# A nanobody interface with a Plantibacter YdhG-like protein

The starting design was a 115-residue nanobody (VHH), modelled against a patch of strands and loops on a YdhG-like domain-containing protein from Plantibacter. All structures and outcomes described here were predicted computationally, and none was verified by experiment.

Target sequence: MTSAEVDAYLDSLSHQLKPVVVRLREAIMASDEGFSEHLKWKAPSFVYAGEDRVTFALHPANRIRIVLHRGVQRRADADGFRFEDPSGLVVWAAPDRGVVTFASVEAAADAEAALLELIGRWVRA

Starting nanobody sequence: QVQLQESGGGLVQAGGSLRLSCAVSGITFSGSAMYWYRQAPGKQRELVAIIYPFGFTQYADSAKGRFTISRDNTKNTVYLQMDNLKPEDTAVYYCNAEYRDRDYWGQGTQVTVSS

Structure prediction before any mutation:
């Protein structure tokens, strides 16, 4: 899977916050040379150290959800895993799985720097 | 081989409820996202609901507040509870899974909501 596949997906995407999706995809990919991208769960997903770690969830079309996870399979250290998150951006479903939600261009723009810092720490955890 | 089998469709009056089931085999179910789509006559297939491996869900605007997607990983089954049904919910409902970079679809189950 290649960036061309993600480009094609985004070209055809019908979403009310599409400029934000495009911007965040570019920003995440630019934030670290260790990222690669492909489609997972029918949306752009960012791979770090061989695992999907950050995946868009773009339905419904009026908000963006960004799923922080540690891959599709439960990892061996999941019971002891802890991640400190002072950002206030994430609703944690479990210590190793959380969701960031944006419902407007303004909210996403305001949070972009904090989001990128969070993602950088997340993928190294 | 991968198989998805929907059940639970039927005829129901407006305001009623139905529970759809989709039994799945041939994939690693607990690690897969599961989807419900629907297709009304003369319309394009549309997403209704998503449930991720970790239990997080998403809904189309038309379904939010009325439909609930859930899963039972011990039975390899995904469900769609549909409450307060309306005539515009009439469609064939399809279960869908992505596995090893391929999409798999069930045969569909007809839901008909009479006014």
């Amino acid at each position: 899977m290649t960036s061309a596949e993600v480009d094609a997906y985004l070209d055809s995407l019908s979403h009310q916050l599409k400029p934000v999706v495009v911007r965040l995809r570019e920003a995440i990919m630019a934030s670290d040379e260790g990222f690669s991208e492909h489609l997972k769960w029918k949306a752009p997903s960012f791979v770090y150290a061989g695992e999907d770690r950050v995946t868009f969830a773009l339905h419904p079309a009026n908000r963006i959800r960004i799923v922080l996870h540690r891959g599709v399979q439960r990892r061996a250290d999941a019971d002891g895993f802890r991640f400190e998150d002072p950002s206030g951006l994430v609703v944690w479903a479990a210590p190793d799985r959380g969701v960031v939600t944006f419902a407007s261009v303004e909210a996403a723009a305001d949070a972009e720097a904090a989001l990128l810092e969070l993602i950088g720490r997340w993928v190294r955890a | 081989q991968v198989q998805l089998q929907e059940s639970g469709g039927g005829l129901v009056q407006a305001g009623g409820s139905l529970r759809l089931s989709c039994a799945v085999s041939g994939i690693t179910f607990s690690g897969s996202a599961m989807y419900w789509y629907r297709q009304a006559p003369g319309k394009q297939r549309e997403l209704v609901a998503i449930i991720y491996p970790f239990g997080f869900t998403q809904y189309a605007d038309s379904a939010k507040g009325r439909f609930t997607i859930s899963r039972d990983n011990t039975k390899n089954t995904v469900y769609l509870q549909m409450d307060n049904l309306k005539p515009e919910d009439t469609a064939v409902y399809y279960c869908n899974a992505e596995y090893r970079d391929r999409d798999y679809w069930g045969q569909g189950t007809q839901v008909t909501v009479s006014s």

Residues are numbered sequentially along each chain, without an antibody numbering scheme.

Binder residues A33, Y52, P53 and F54, from the antigen-binding loops CDR1 and CDR2, gathered around the target's W41. The neighboring target residue, K42, lay against binder Y35, formed a hydrogen bond with N96 of CDR3 and made a salt bridge with D103 of the same loop. Over the target's strands, binder F54 reached V67 and R97, while binder F56 covered R65 and V99. Binder L47 and Q58 met the target's H59.

## CDR2 and its edges

The P53→L variant was predicted to bind about as well as the starting design, which served as the baseline, the best design so far. Leucine kept proline's contact with target W41 and extended to V72. Binder Q58 gained a hydrogen bond to the backbone of target L58, while binder Y35 lost its bond to the W41 backbone. Proline was retained.

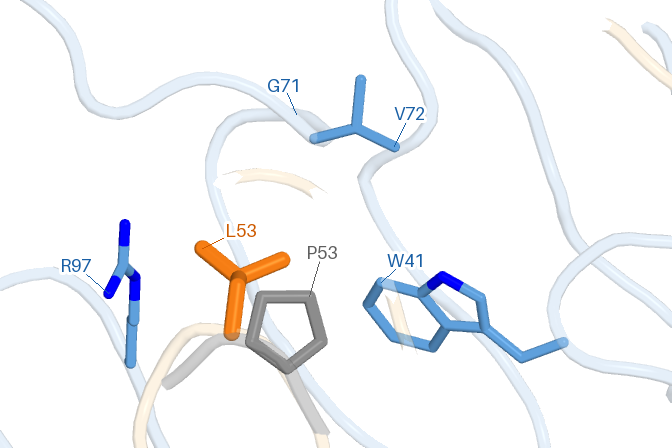
Binder P53→L beside target W41, G71, V72 and R97, with the old side chain in gray, the new one in orange and target residues in blue. In every panel, a dashed line is a polar contact in that particular model; the text follows the consensus of the predictions, so the two can differ.

P53→V left predicted binding essentially unchanged and was not kept. Valine gave up the contact with target W41 and only grazed V72. The backbone hydrogen bond from binder Y35 disappeared again, but binder E98 settled against W41 and binder D101 paired with target K40, possibly compensating.

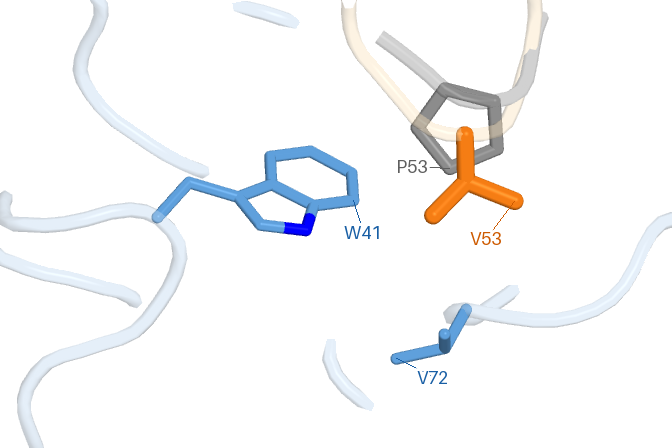
Binder P53→V with target W41 and V72.

The calculation showed no clear preference for or against Y59→L. The binder's tyrosine had made no consistent contact, and leucine merely brushed target P60, suggesting that this side chain contributed little to the interface. The baseline stood.

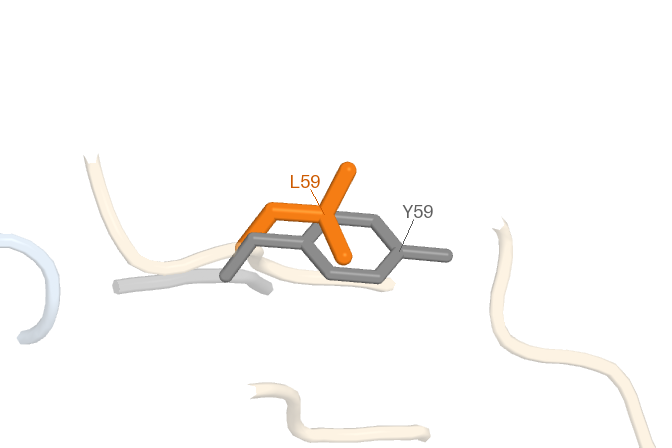
Binder Y59→L, with no target residue near enough to be drawn.

## The surroundings of target W41, K42 and R97

F54→K was predicted to impair binding severely. Phenylalanine had rested against target W41, V67 and R97, whereas the lysine variant could not be placed reliably on the target. A plausible reason was that it brought a positive charge into a partly hydrophobic site beside an arginine.

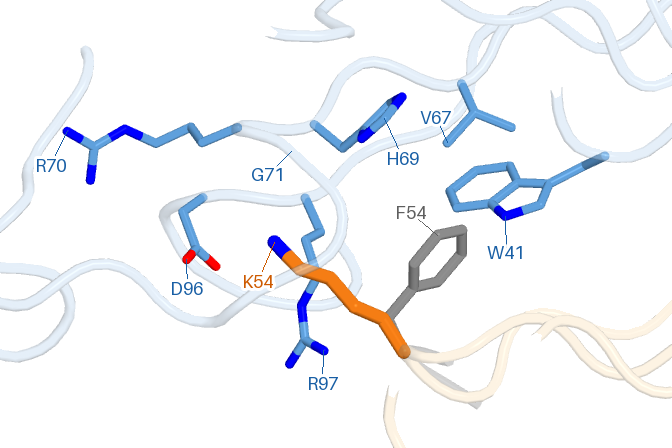
Binder F54→K overlaid on the baseline pose, near target W41, V67, H69, D96 and R97.

With Y35→K, the design came out far behind in the prediction. Tyrosine had lain along target K42 and hydrogen-bonded to the backbone of W41, and without it no dependable binding arrangement emerged. Loss of the ring and repulsion between the new lysine and K42 may both have contributed.

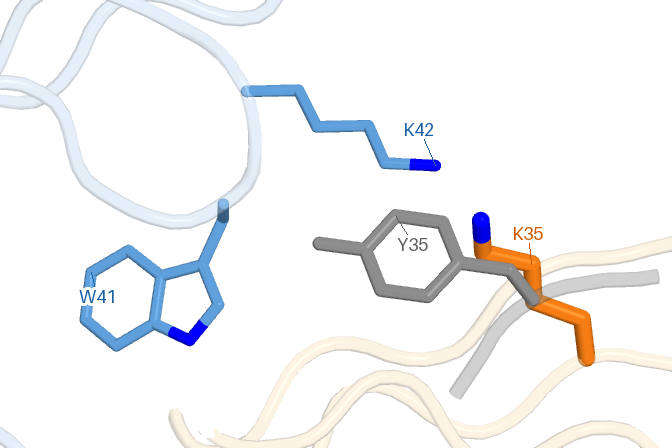
Binder Y35→K with target W41 and K42.

F54→V came out roughly level with the baseline and was not adopted. Of phenylalanine's target partners, valine kept only R97. Elsewhere, binder Y37 gained a hydrogen bond to target K42, and binder F56 lost contact with target R65. Since the ring could be removed at no clear cost, lysine's penalty at this position probably arose from its charge.

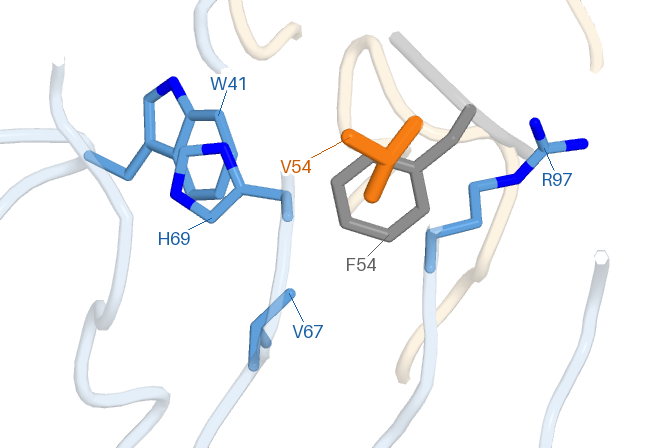
Binder F54→V with target W41, V67, H69 and R97.

A33→W was strongly disfavored by the calculation. Alanine's methyl group had sat directly against target W41, and the variant had no well-defined position on the target. The much larger indole probably competed for the space that W41 occupied.

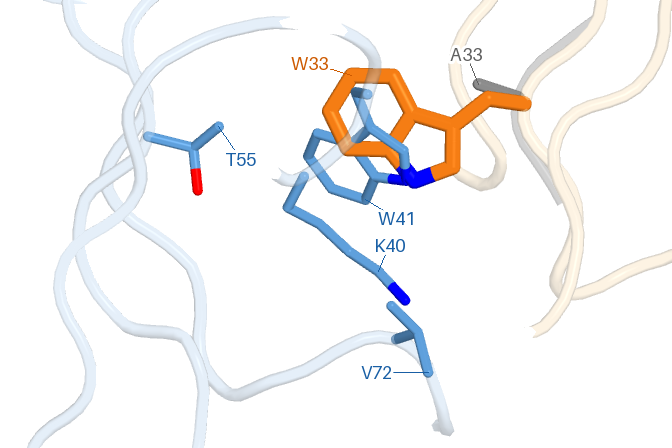
Binder A33→W overlaid on the baseline pose, near target K40, W41, T55 and V72.

The F54→R variant was a much poorer predicted binder. The contacts with target W41, V67 and R97 gave way to an uncertain complex, as they had with lysine. This strengthened the inference that positive charge was unwelcome beside R97.

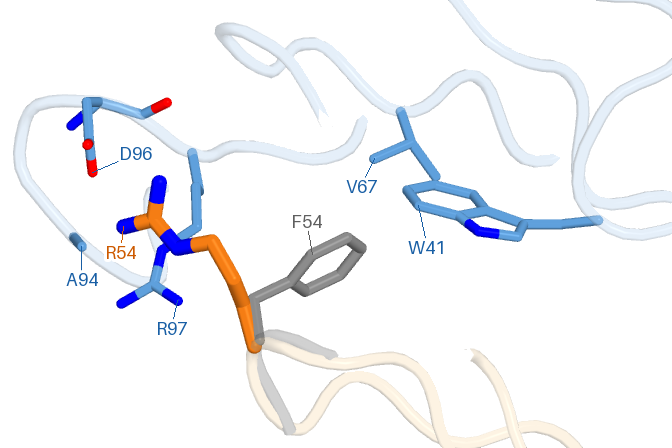
Binder F54→R overlaid on the baseline pose, near target W41, V67, D96 and R97.

F54→Y made little difference to predicted binding. Tyrosine stayed against target R97 and formed a hydrogen bond to the backbone of G71, but no longer leaned on W41 or V67. The polar contact may simply have offset the lost packing, and phenylalanine remained in the baseline.

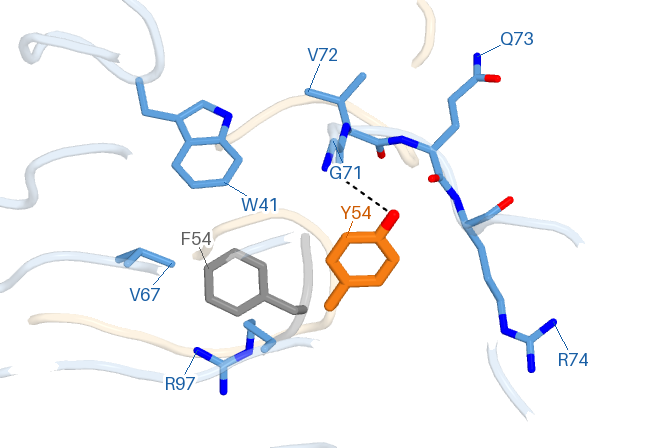
Binder F54→Y among target residues including W41, V67, G71 and R97.

The E98→P variant was predicted to bind far more weakly. This CDR3 glutamate had only skimmed target K40, W41 and K42, so its contacts did not explain why the variant lacked a reliable pose. Proline restricts the backbone and removes an amide hydrogen, and it may have distorted the loop that presented binder N96 and D103 to K42.

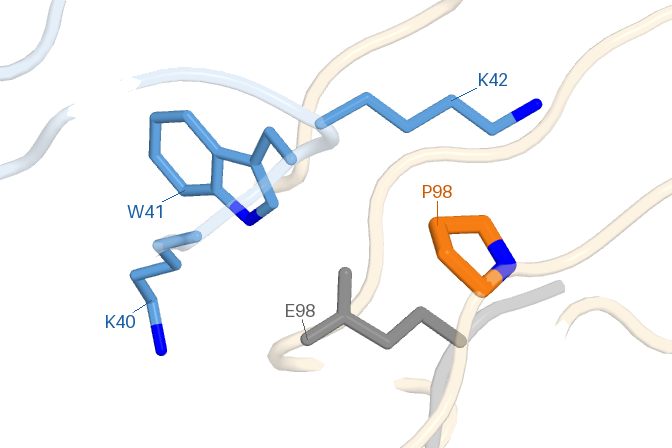
Binder E98→P with target K40, W41 and K42.

A33→V came out behind the baseline in the prediction. Where alanine had fitted against target W41, valine left the placement of the binder in doubt. The penalty was smaller than for tryptophan, but both results suggested that there was little room beyond a methyl group.

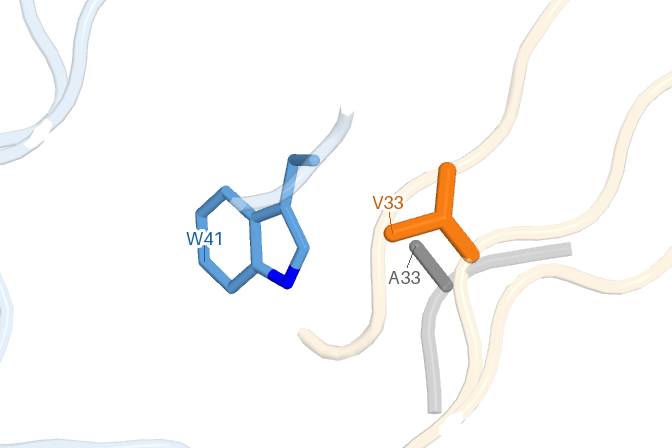
Binder A33→V with target W41.

## CDR1 and the target's loops and strands

G31→I was predicted to improve binding greatly. Glycine, which has no side chain, had scarcely reached target V72, whereas isoleucine nestled against both V72 and Q73. Contacts also appeared between binder Y35 and target W41, binder Y37 and target K42, and binder F56 and target A57, although Y35 lost its backbone hydrogen bond. Covering an underused hydrophobic surface may have helped seat the whole nanobody. This variant became the baseline.

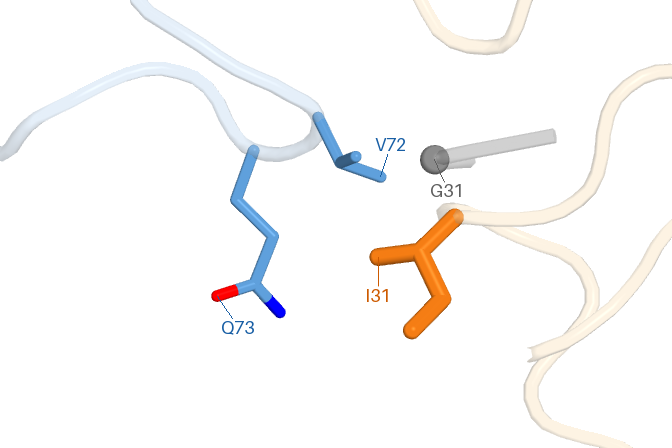
Binder G31→I with target V72 and Q73.

On the baseline carrying I31, F56→M was neither favored nor disfavored by the calculation. Phenylalanine had spanned target A57, R65, V67 and V99, and methionine kept V67 and V99. Binder Y35 also lost contact with target W41, as did binder F54 with V67. A flexible hydrophobic side chain over the valines appeared sufficient, but it offered no advantage and was not retained.

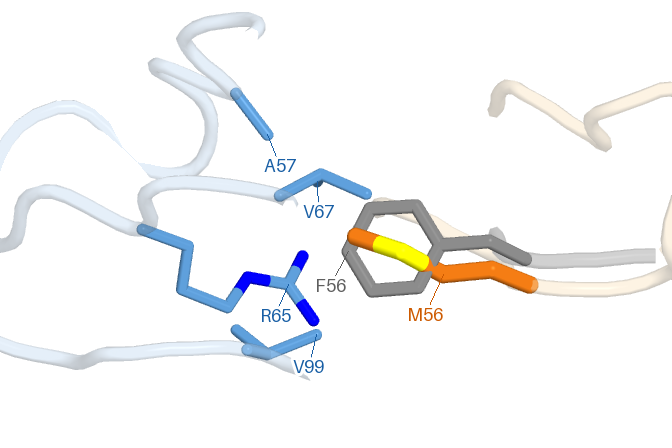
Binder F56→M with target A57, R65, V67 and V99.

Y35→N produced a far poorer predicted binder. The tyrosine ring had supported target W41 and K42, while the short asparagine made only glancing contact with K42. Binder E98 gained packing and a salt bridge with K42, and binder P53 reached target V72, but binder I31 lost target Q73. Together with the lysine variant, this pointed to the ring as the valuable feature, especially as its hydrogen bond had been lost in other variants without evident harm.

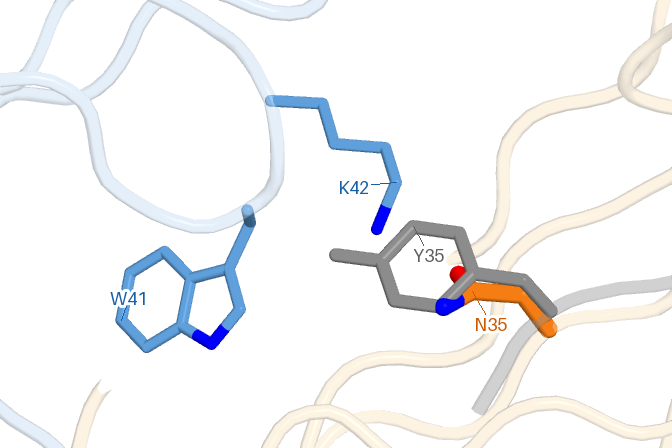
Binder Y35→N with target W41 and K42.

## CDR2 and CDR3 across the binding face

The F54→W variant was predicted to bind more tightly. In this baseline, phenylalanine touched target W41, V67, H69 and R97. Tryptophan kept all but V67, which binder Y52 took up. The contacts alone did not explain the gain, though a broader indole could cover the same neighbors more fully and interact well with an arginine. W54 joined I31 in the baseline.

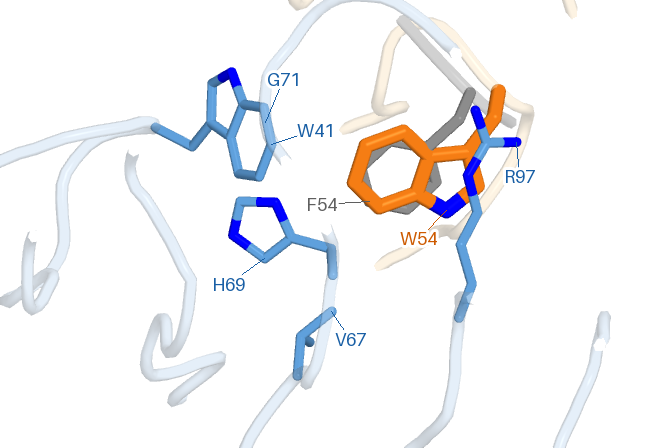
Binder F54→W with target W41, V67, H69, G71 and R97.

Y52→L came out ahead in the prediction. Leucine preserved tyrosine's contact with target W41 but dropped V67, and binder P53 also ceased to touch W41. These losses offered no explanation for the improvement; perhaps the smaller side chain fitted more comfortably near the binder's new tryptophan. L52 was carried forward with I31 and W54.

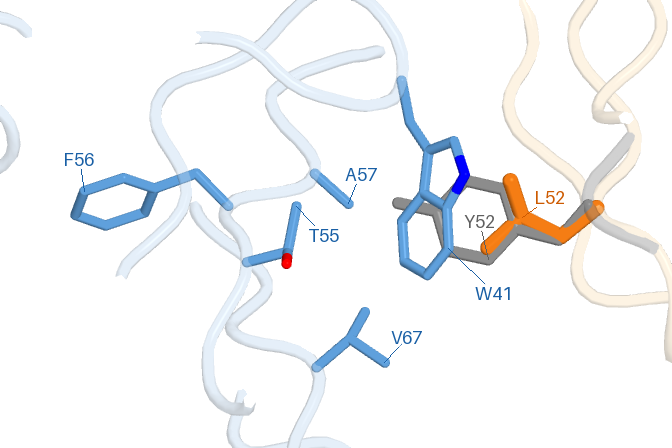
Binder Y52→L with the target's W41, T55, F56, A57 and V67.

E98→H was predicted to impair binding. By this stage, glutamate rested against target W41 and hydrogen-bonded to its backbone, whereas histidine made no lasting contact. The salt bridge between binder D101 and target K40 also broke, and a new hydrogen bond from binder Y37 to target K42 apparently did not compensate. The acidic residue, which probably suited this lysine-rich stretch better, was kept.

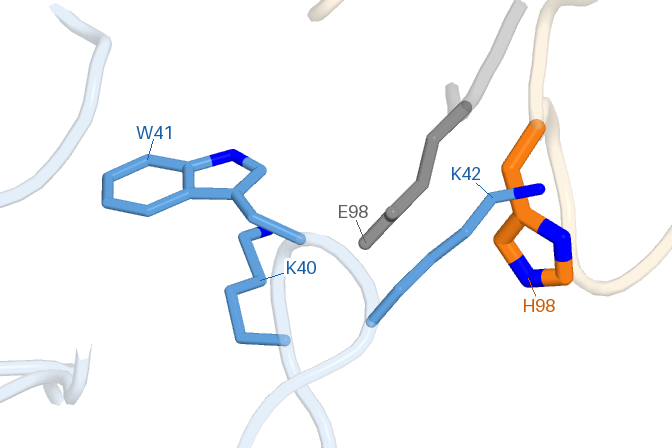
Binder E98→H with target K40, W41 and K42.

T57→V had no appreciable effect on predicted binding, and threonine stayed. Both residues hydrogen-bonded to target R65 through their own backbone, so exchanging a side-chain hydroxyl for a methyl group left the interaction intact.

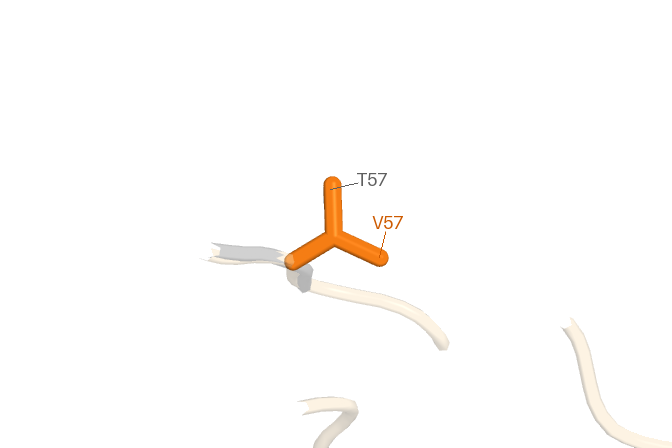
Binder T57→V, with no target residue close enough to appear.

The calculation disfavored W54→E. Glutamate remained against target R97 and formed a salt bridge with it, but tryptophan's contacts with target W41 and H69 vanished, as did that between binder I31 and target V72. A complementary charge seemed to be worth less here than a broad aromatic surface, and the baseline was unchanged.

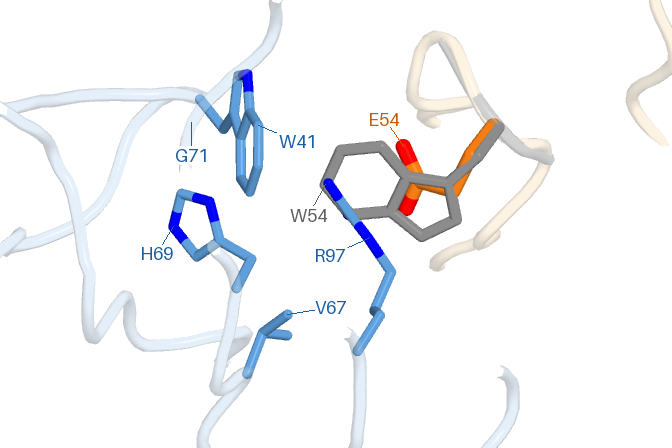
Binder W54→E with target W41, V67, H69, G71 and R97.

## The interface as a whole

The best design carried G31→I/Y52→L/F54→W. It was a far better predicted binder than the starting nanobody, and its interface was modelled with confidence.

Final nanobody sequence: QVQLQESGGGLVQAGGSLRLSCAVSGITFSISAMYWYRQAPGKQRELVAIILPWGFTQYADSAKGRFTISRDNTKNTVYLQMDNLKPEDTAVYYCNAEYRDRDYWGQGTQVTVSS

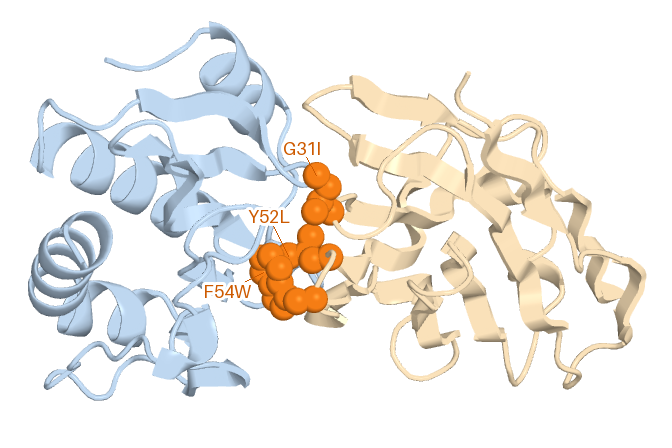
The final complex, with the target in pale blue, the binder in pale orange and the side chains introduced by G31→I/Y52→L/F54→W as orange spheres.

The predictions favored a binder that surrounded target W41 with well-fitted hydrophobic side chains and extended that cover to V72 and Q73. On the binder, this meant isoleucine at 31, a small alanine at 33, the tyrosine ring at 35, leucine at 52 and tryptophan at 54. In the final model, CDR3 supplied polar partners: binder N96 and D103 engaged target K42, binder D101 paired with target K40, and binder E98 held the W41 backbone. Of these, only position 98 was varied. Binder position 56 accepted phenylalanine or methionine over the target's strand valines, and positions 53, 57 and 59 tolerated the hydrophobic substitutions tried.

The predictions argued against adding bulk at binder position 33, replacing Y35 with lysine or asparagine, and exchanging E98 for proline or histidine. They also disfavored charge at position 54, above all a positive charge beside the target's R97.